Side-Chain Swaps in a Nanobody Against a Bradyrhizobium DUF1476 Protein

The surface covered by this nanobody is a helical face of a DUF1476 domain-containing protein from an unclassified Bradyrhizobium. Charged side chains lie there among aromatic and aliphatic ones, and the binder meets them with its three CDR loops. All structures here are predicted, and every verdict on binding is computed from them rather than measured.

Target sequence: MTTFDKREEAFEKKFALEADLKFKAEARGNRLFALWAAEQLGLTGDAAVAYAKEQLAAVFAEGGETAVIRKITGDFAAKGLNFTPDNIRIRWREFFAEALAQLKTGG

Starting nanobody: QVQLVEYGGGSVQAGGYLRLSCVASGSSIDDYDMGWYRQAPGKERELVASIFVGDLTYYADSVKGRFTISRDNAKNTVYLQMNSLKPEDTAVYYCAADSWRSPGTEYWGQGTQVTVSS

Computed backbone of the complex, before any changes:
């Protein structure tokens, strides 16, 4: 076994772990974001979970993230909340960063 | 609160197949992101597969194309179909549930042994 072989193996393991971490952080971050949006609308319990699931299911439908942000912006506006689409997008990315930090500390 | 029990583990020859079941009680699996993990002796526990809202799935590279995660909400059960088994798949397999209502709170089964002999 050469130093070259060990380096190639280490690189492949590191790359695979990074992909797993990113994907898990995205899934958790999306969940945190969607629940945050439900909370802003005053939803609780089953209603909050149902709202959140609806938004996340739509991410993978036609229109994707942009359609979800537009919908949430409208829901917030109907409730008198002054969030722009950009504010909501920034919040979503913050939840991804939070999820990533959680997973890096062993959780 | 959810309680998870794994079924379907056992011994099989390399190239064989097994189907694991994770039966949930106390809460609907619809309230959780569900996953399968495994731990071989002397190794850290690793994520094998996950199933999320909208039926989005994730697989570790080591099992892609061989394992399939699925769920049946009517039976409150998550499955792991394991095909083309290798000795490297030998491990205790755990079902886990990550709560939507209390994010970051995870519940675990007691595990089921899978042994793949050459």

Residues are numbered sequentially along each chain, without an antibody numbering scheme. Each variant makes one swap in the binder and is compared with the parent, the best design up to that point.

We begin with Y58F in CDR2, where the tyrosine rests against the target's F23. Scoring Y58F suggests essentially unchanged binding in the model, and the parent stays. The phenylalanine still lies against F23 and also touches the target's D20. The hydroxyl therefore seems dispensable in this parent.

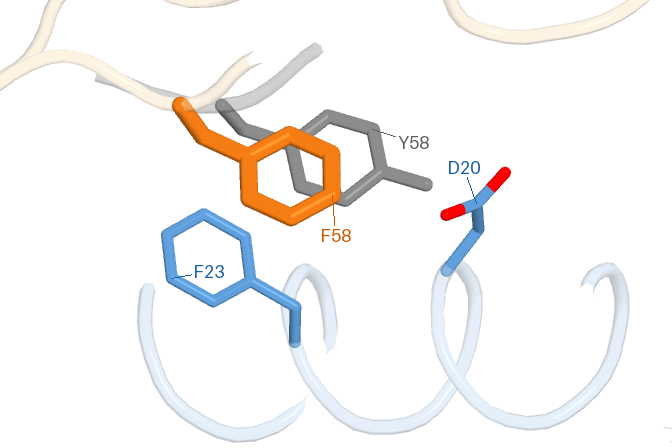
Y58F is shown near the target's D20 and F23, with the old side chain in gray, the new one in orange and target residues in blue. Here and below, any dashes link polar atoms that lie close in one sampled model; the text follows the consensus of the predictions, so the two can differ.

L56Q, also in CDR2, replaces a leucine that contacts the target's F60. This swap within the binding region is predicted to disfavor binding and is dropped. The variant cannot be placed on the target with confidence, so there are no new contacts to read. A polar amide is plausibly a poorer neighbor than leucine for a phenyl ring.

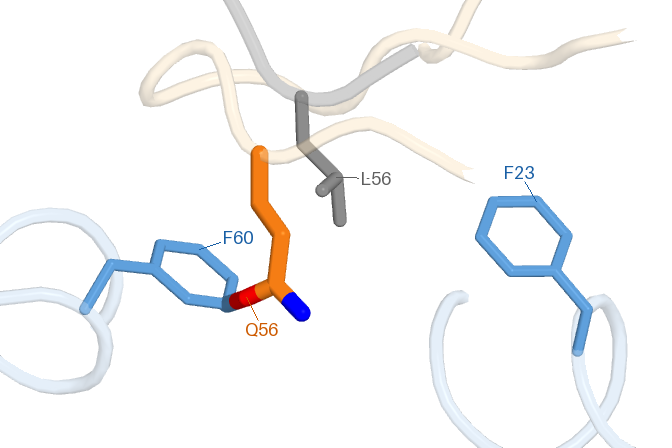
L56Q is shown with the target's F23 and F60.

D98Y changes a CDR3 aspartate that forms salt bridges with the target's R28 and R31. For the binder carrying D98Y, predicted association is disfavored relative to the parent, which is kept. No dependable model of the complex emerges. Tyrosine removes the negative charge and adds a large ring, and either could upset the pairing with the arginines.

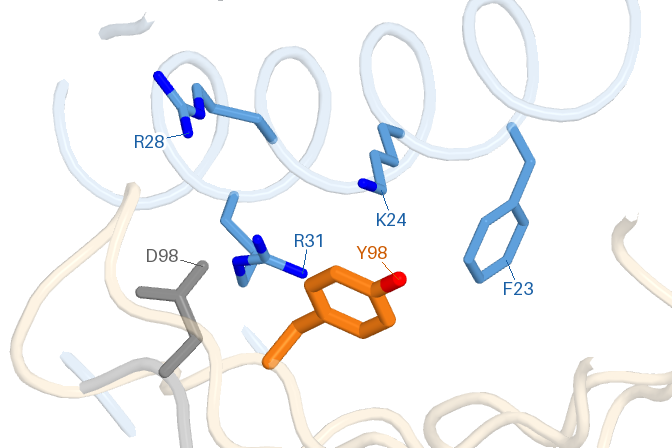
D98Y is shown with the target's F23, K24, R28 and R31.

E106Y alters a CDR3 glutamate that only grazes the target's K24 and R28. Under this variant, interaction with the target is expected to be disfavored, and the glutamate stays. The binder's position becomes uncertain. Opposite charges attract even without close contact, so the acid may contribute more than its light touch implies.

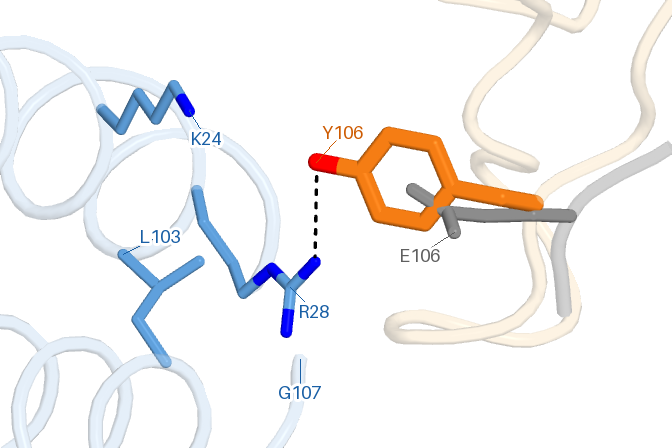
E106Y is shown with the target's K24, R28, L103 and G107.

S99Q lengthens a CDR3 serine that has only marginal contact with the target's R31. Scoring S99Q suggests poorer predicted binding, so the parent stands. The variant has no reliable docked arrangement, and the serine's scant contact does not explain the loss.

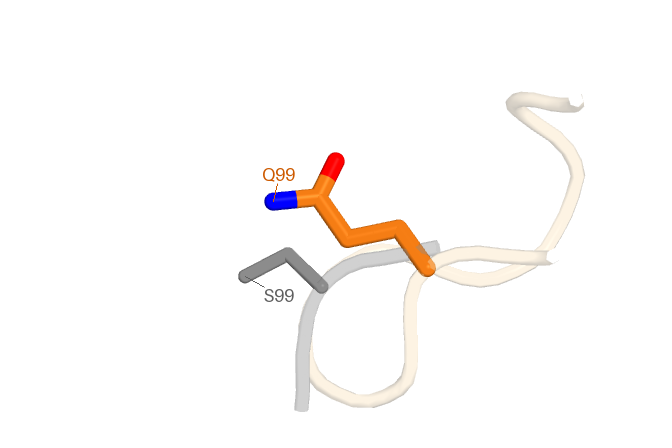
S99Q is shown with no target residue close enough to be drawn.

S99A removes the hydroxyl from the same serine at the edge of the target's R31. This swap, too, disfavors binding in the model and is set aside. Again the placement is unresolved. Since both a larger and a smaller residue fare worse, serine may help shape CDR3 itself, although the contacts cannot establish this.

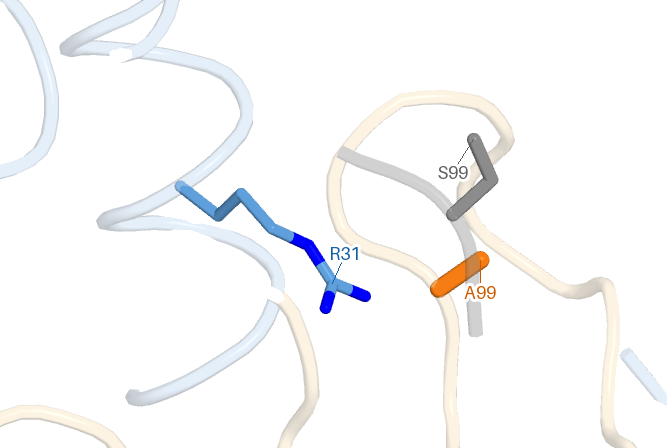
S99A is shown with the target's R31.

R101L replaces a CDR3 arginine that forms a salt bridge with the target's D46 and leans on its V49. With R101L, association is predicted to be weaker than for the parent, and the swap is dropped. No trustworthy complex is obtained. Leucine could suit the valine, but it offers the aspartate no polar partner.

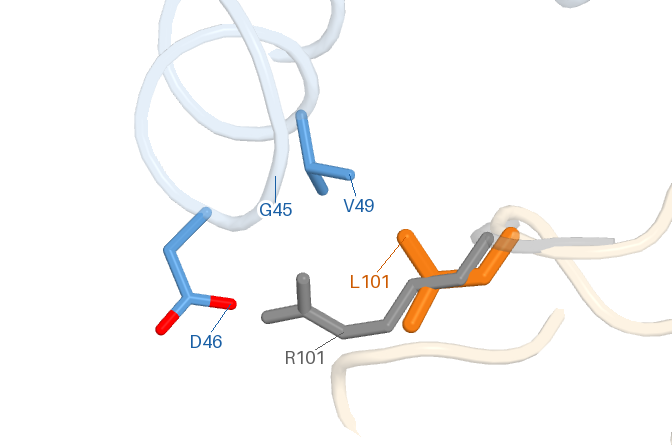
R101L is shown with the target's G45, D46 and V49.

Y58L puts an aliphatic side chain in place of the CDR2 tyrosine lying on the target's F23. Under this variant, the modelled interaction is disfavored, and tyrosine remains. The binder finds no well-defined position. Because phenylalanine is tolerated here and leucine is not, the site probably needs a broad, flat ring more than simple hydrophobicity.

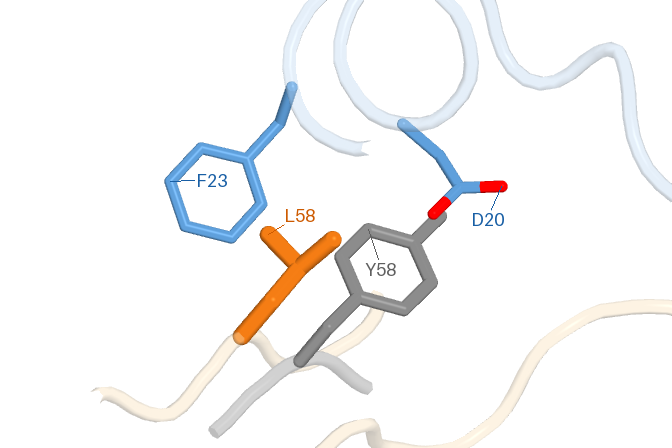
Y58L is shown with the target's D20 and F23.

R101F puts a phenyl ring in place of the arginine that reaches the target's D46 and V49. Scoring this swap points to poorer predicted binding, and the parent is unchanged. The geometry of the complex is again uncertain. Like leucine, phenylalanine cannot donate a hydrogen bond to D46, which may be their shared weakness.

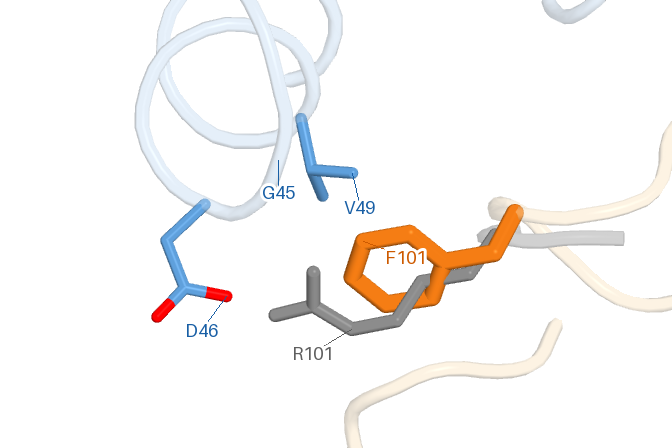
R101F is shown with the target's G45, D46 and V49.

D33E adds a methylene group to a CDR1 aspartate that forms a salt bridge with the target's R31. The swap strongly favors predicted binding, and this variant becomes the parent. E33 keeps the salt bridge and now also packs against R31. Elsewhere, the binder's V53 gains contact with the target's F60, its R101 with G45, and its P103 with R31. The longer side chain probably preserves the charge pair while letting the loops settle more closely on the target.

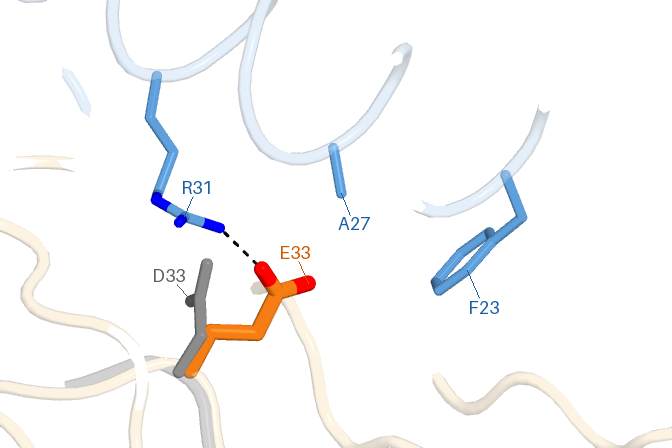
D33E is shown with the target's F23, A27 and R31.

R101Y is made in this new parent, where the arginine touches the target's G45 and pairs with its D46. For the binder carrying R101Y, predicted association is favored over the parent, so the swap is carried forward with D33E. The tyrosine lies against G45 and V49 and forms a hydrogen bond with D46. A polar partner for D46, charged or not, seems to be what matters, and tyrosine combines one with a packing surface. Leucine and phenylalanine were tried before D33E, however, so the comparison does not isolate the hydroxyl.

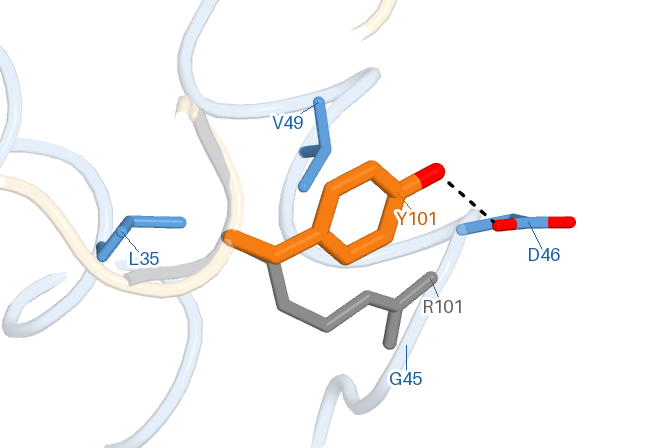
R101Y is shown with the target's L35, G45, D46 and V49.

W100F shrinks the CDR3 tryptophan that sits among the target's R31, V49, A52, K53 and L56. Under this variant, interaction is predicted to be strongly disfavored, and tryptophan is retained. The phenylalanine keeps the other neighbors but no longer reaches A52, and the binder's F52 and V53 both lose the target's F60. The larger indole likely fills this site and helps set the position of the whole binder.

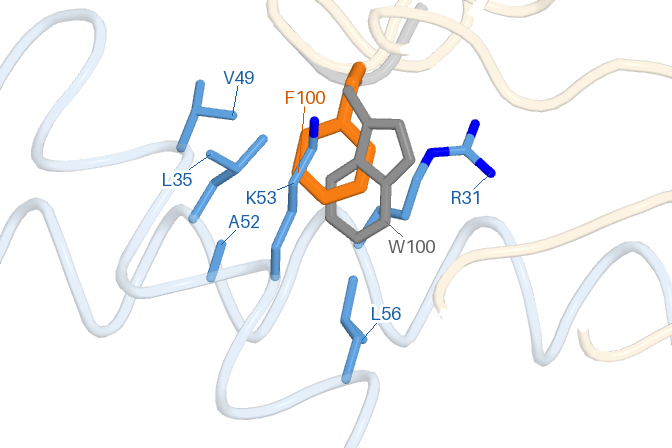
W100F is shown with the target's R31, L35, V49, A52, K53 and L56.

S50Y enlarges a CDR2 serine that touches the target's F23. Scoring S50Y suggests better predicted binding, and it joins D33E and R101Y in the parent. The tyrosine keeps the contact with F23 and extends to the target's K24. Its ring presumably fills space that serine leaves open, lying against the nonpolar stem of the lysine.

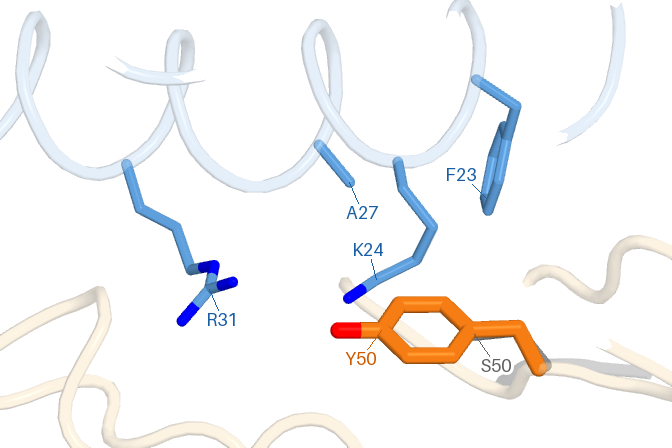
S50Y is shown with the target's F23, K24, A27 and R31.

D98S returns to the CDR3 aspartate, which now has a backbone hydrogen bond to the target's R31 as well as packing against it and forming salt bridges with R28 and R31. The swap disfavors modelled binding and is not kept. Serine only brushes R31. The binder's Y37 gains contact with the target's K24 and its Y50 hydrogen-bonds to R31, but Y50 loses K24, V53 loses F60 and Y58 loses D20. The binder's E46 also approaches the like-charged D20 of the target. With both a small and a large neutral residue faring worse at 98, lost charge is the likeliest common cause.

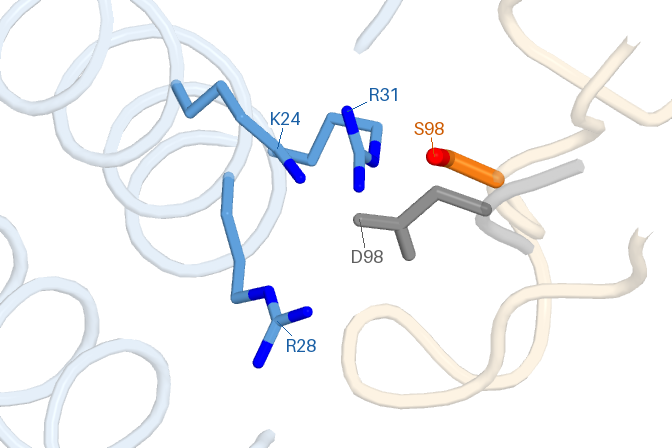
D98S is shown with the target's K24, R28 and R31.

E33Q turns the CDR1 glutamate, which lies along the target's R31 and forms a salt bridge with it, into an amide. For this binder, predicted association falls far below that of the parent, and glutamate stays. Q33 makes only faint contact with the target's A27, R31 and L56. The binder's L47, V53 and Y58 also lose the target's K24, F60 and D20, respectively. Aspartate offers the charge and glutamine the length, but the site appears to want both.

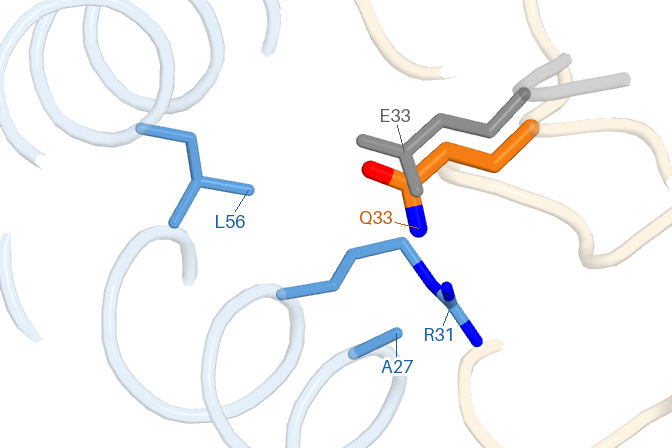
E33Q is shown with the target's A27, R31 and L56.

D30L replaces a CDR1 aspartate that meets the target's K53 through a backbone hydrogen bond and a salt bridge. Under this variant, predicted interaction is about the same, so the parent is kept. Leucine gives up the salt bridge but preserves the backbone bond. This charge pair seems to add little, perhaps because it is exposed to water.

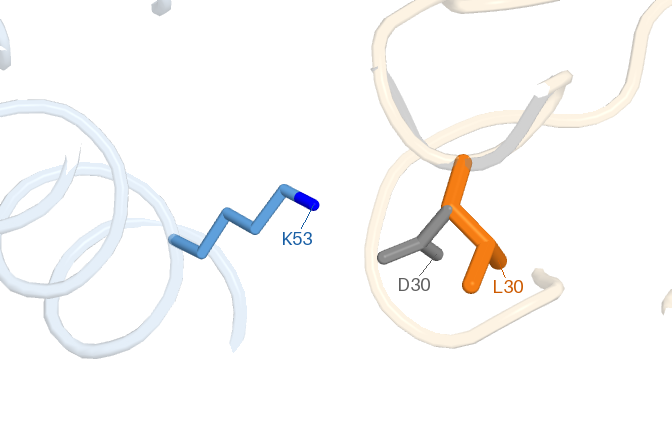
D30L is shown with the target's K53.

P103G removes a CDR3 proline that nestles against the target's R31, L32 and L35. Scoring P103G suggests poorer binding in the model, and proline remains. Glycine is left with a slight touch on L32. The binder's D98 gains a salt bridge with the target's K24, but Y37 loses its hydrogen bond to that lysine, L47 its contact with it, and E33 its packing on R31. Proline probably supplies both a nonpolar surface and stiffness to the loop.

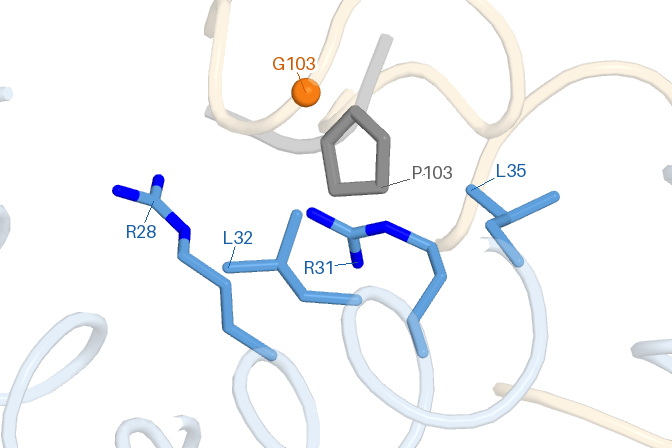
P103G is shown with the target's R28, R31, L32 and L35.

Y50L exchanges the CDR2 tyrosine spanning the target's F23 and K24 for leucine. The swap is predicted to disfavor binding and is dropped. Leucine still touches F23 but not K24, and the binder's L47 loses K24 as well. Serine also reaches only F23, so tyrosine's advantage probably comes from extending to the lysine.

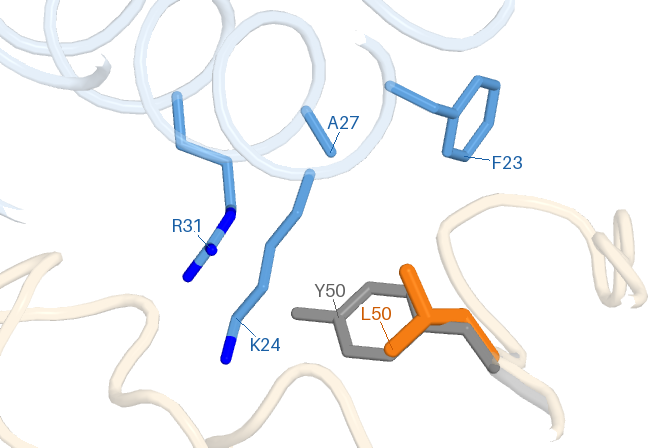
Y50L is shown with the target's F23, K24, A27 and R31.

G104P replaces a CDR3 glycine that just skims the target's R28 and Q102. For the binder carrying G104P, predicted association is strongly disfavored relative to the parent, and glycine is kept. The proline does pack against the target's R28 and L32, yet the binder's Y50 loses K24, V53 loses F60 and Y58 loses D20. Its bulk or its constrained backbone may displace the binder, buying local contact at the expense of CDR2.

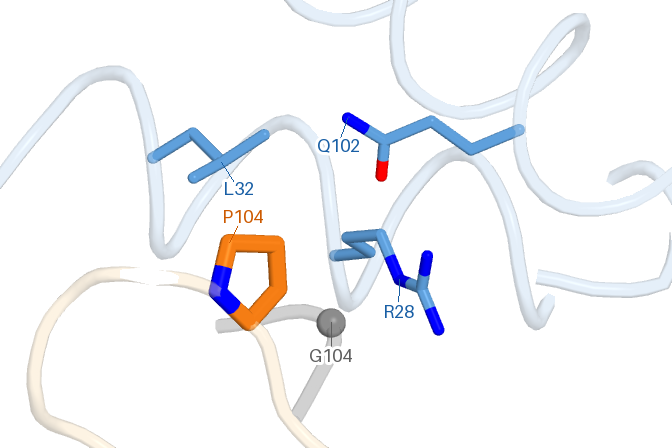
G104P is shown with the target's R28, L32 and Q102.

The best design overall carries D33E, S50Y and R101Y. It is predicted to bind far better than the starting nanobody, and its interface is modelled with confidence.

Final nanobody: QVQLVEYGGGSVQAGGYLRLSCVASGSSIDDYEMGWYRQAPGKERELVAYIFVGDLTYYADSVKGRFTISRDNAKNTVYLQMNSLKPEDTAVYYCAADSWYSPGTEYWGQGTQVTVSS

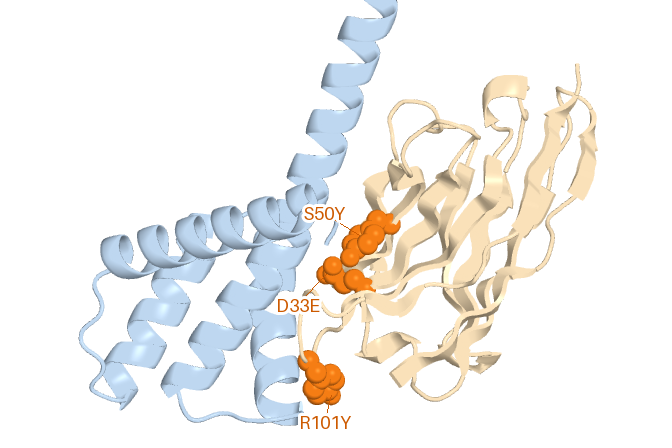
The whole final complex is shown with the target in pale blue, the binder in pale orange and the side chains that differ from the start as orange spheres.

Against this target, the predictions favor acids facing the basic patch of K24, R28 and R31. The binder's position 33 does best with the reach and charge of glutamate, D98 pairs with the arginines, and E106 bridges to K24 and R28 in the final model. Neutral replacements fare worse at each of these positions, whereas the binder's D30, opposite the target's K53, can lose its charge at little predicted cost.

The predictions also favor large rings at particular sites. The binder's W100 fills the space bounded by the target's R31, V49, A52, K53 and L56. Y50 spans the target's F23 and K24, position 58 takes tyrosine or phenylalanine against F23, and Y101 covers V49 while hydrogen-bonding to D46. The binder's nonpolar F52, V53 and L56 gather around the target's F60, and CDR3 does best with S99, P103 and G104 left in place.

Beyond preserving the key acids, the models argue against a smaller ring at binder position 100, leucine at 50 or 58, a purely nonpolar residue at 101, glutamine at 56, and either removing the proline at 103 or adding one at 104. They favor swaps that add contact while keeping the binder seated on the target's R31, F23 and F60 together.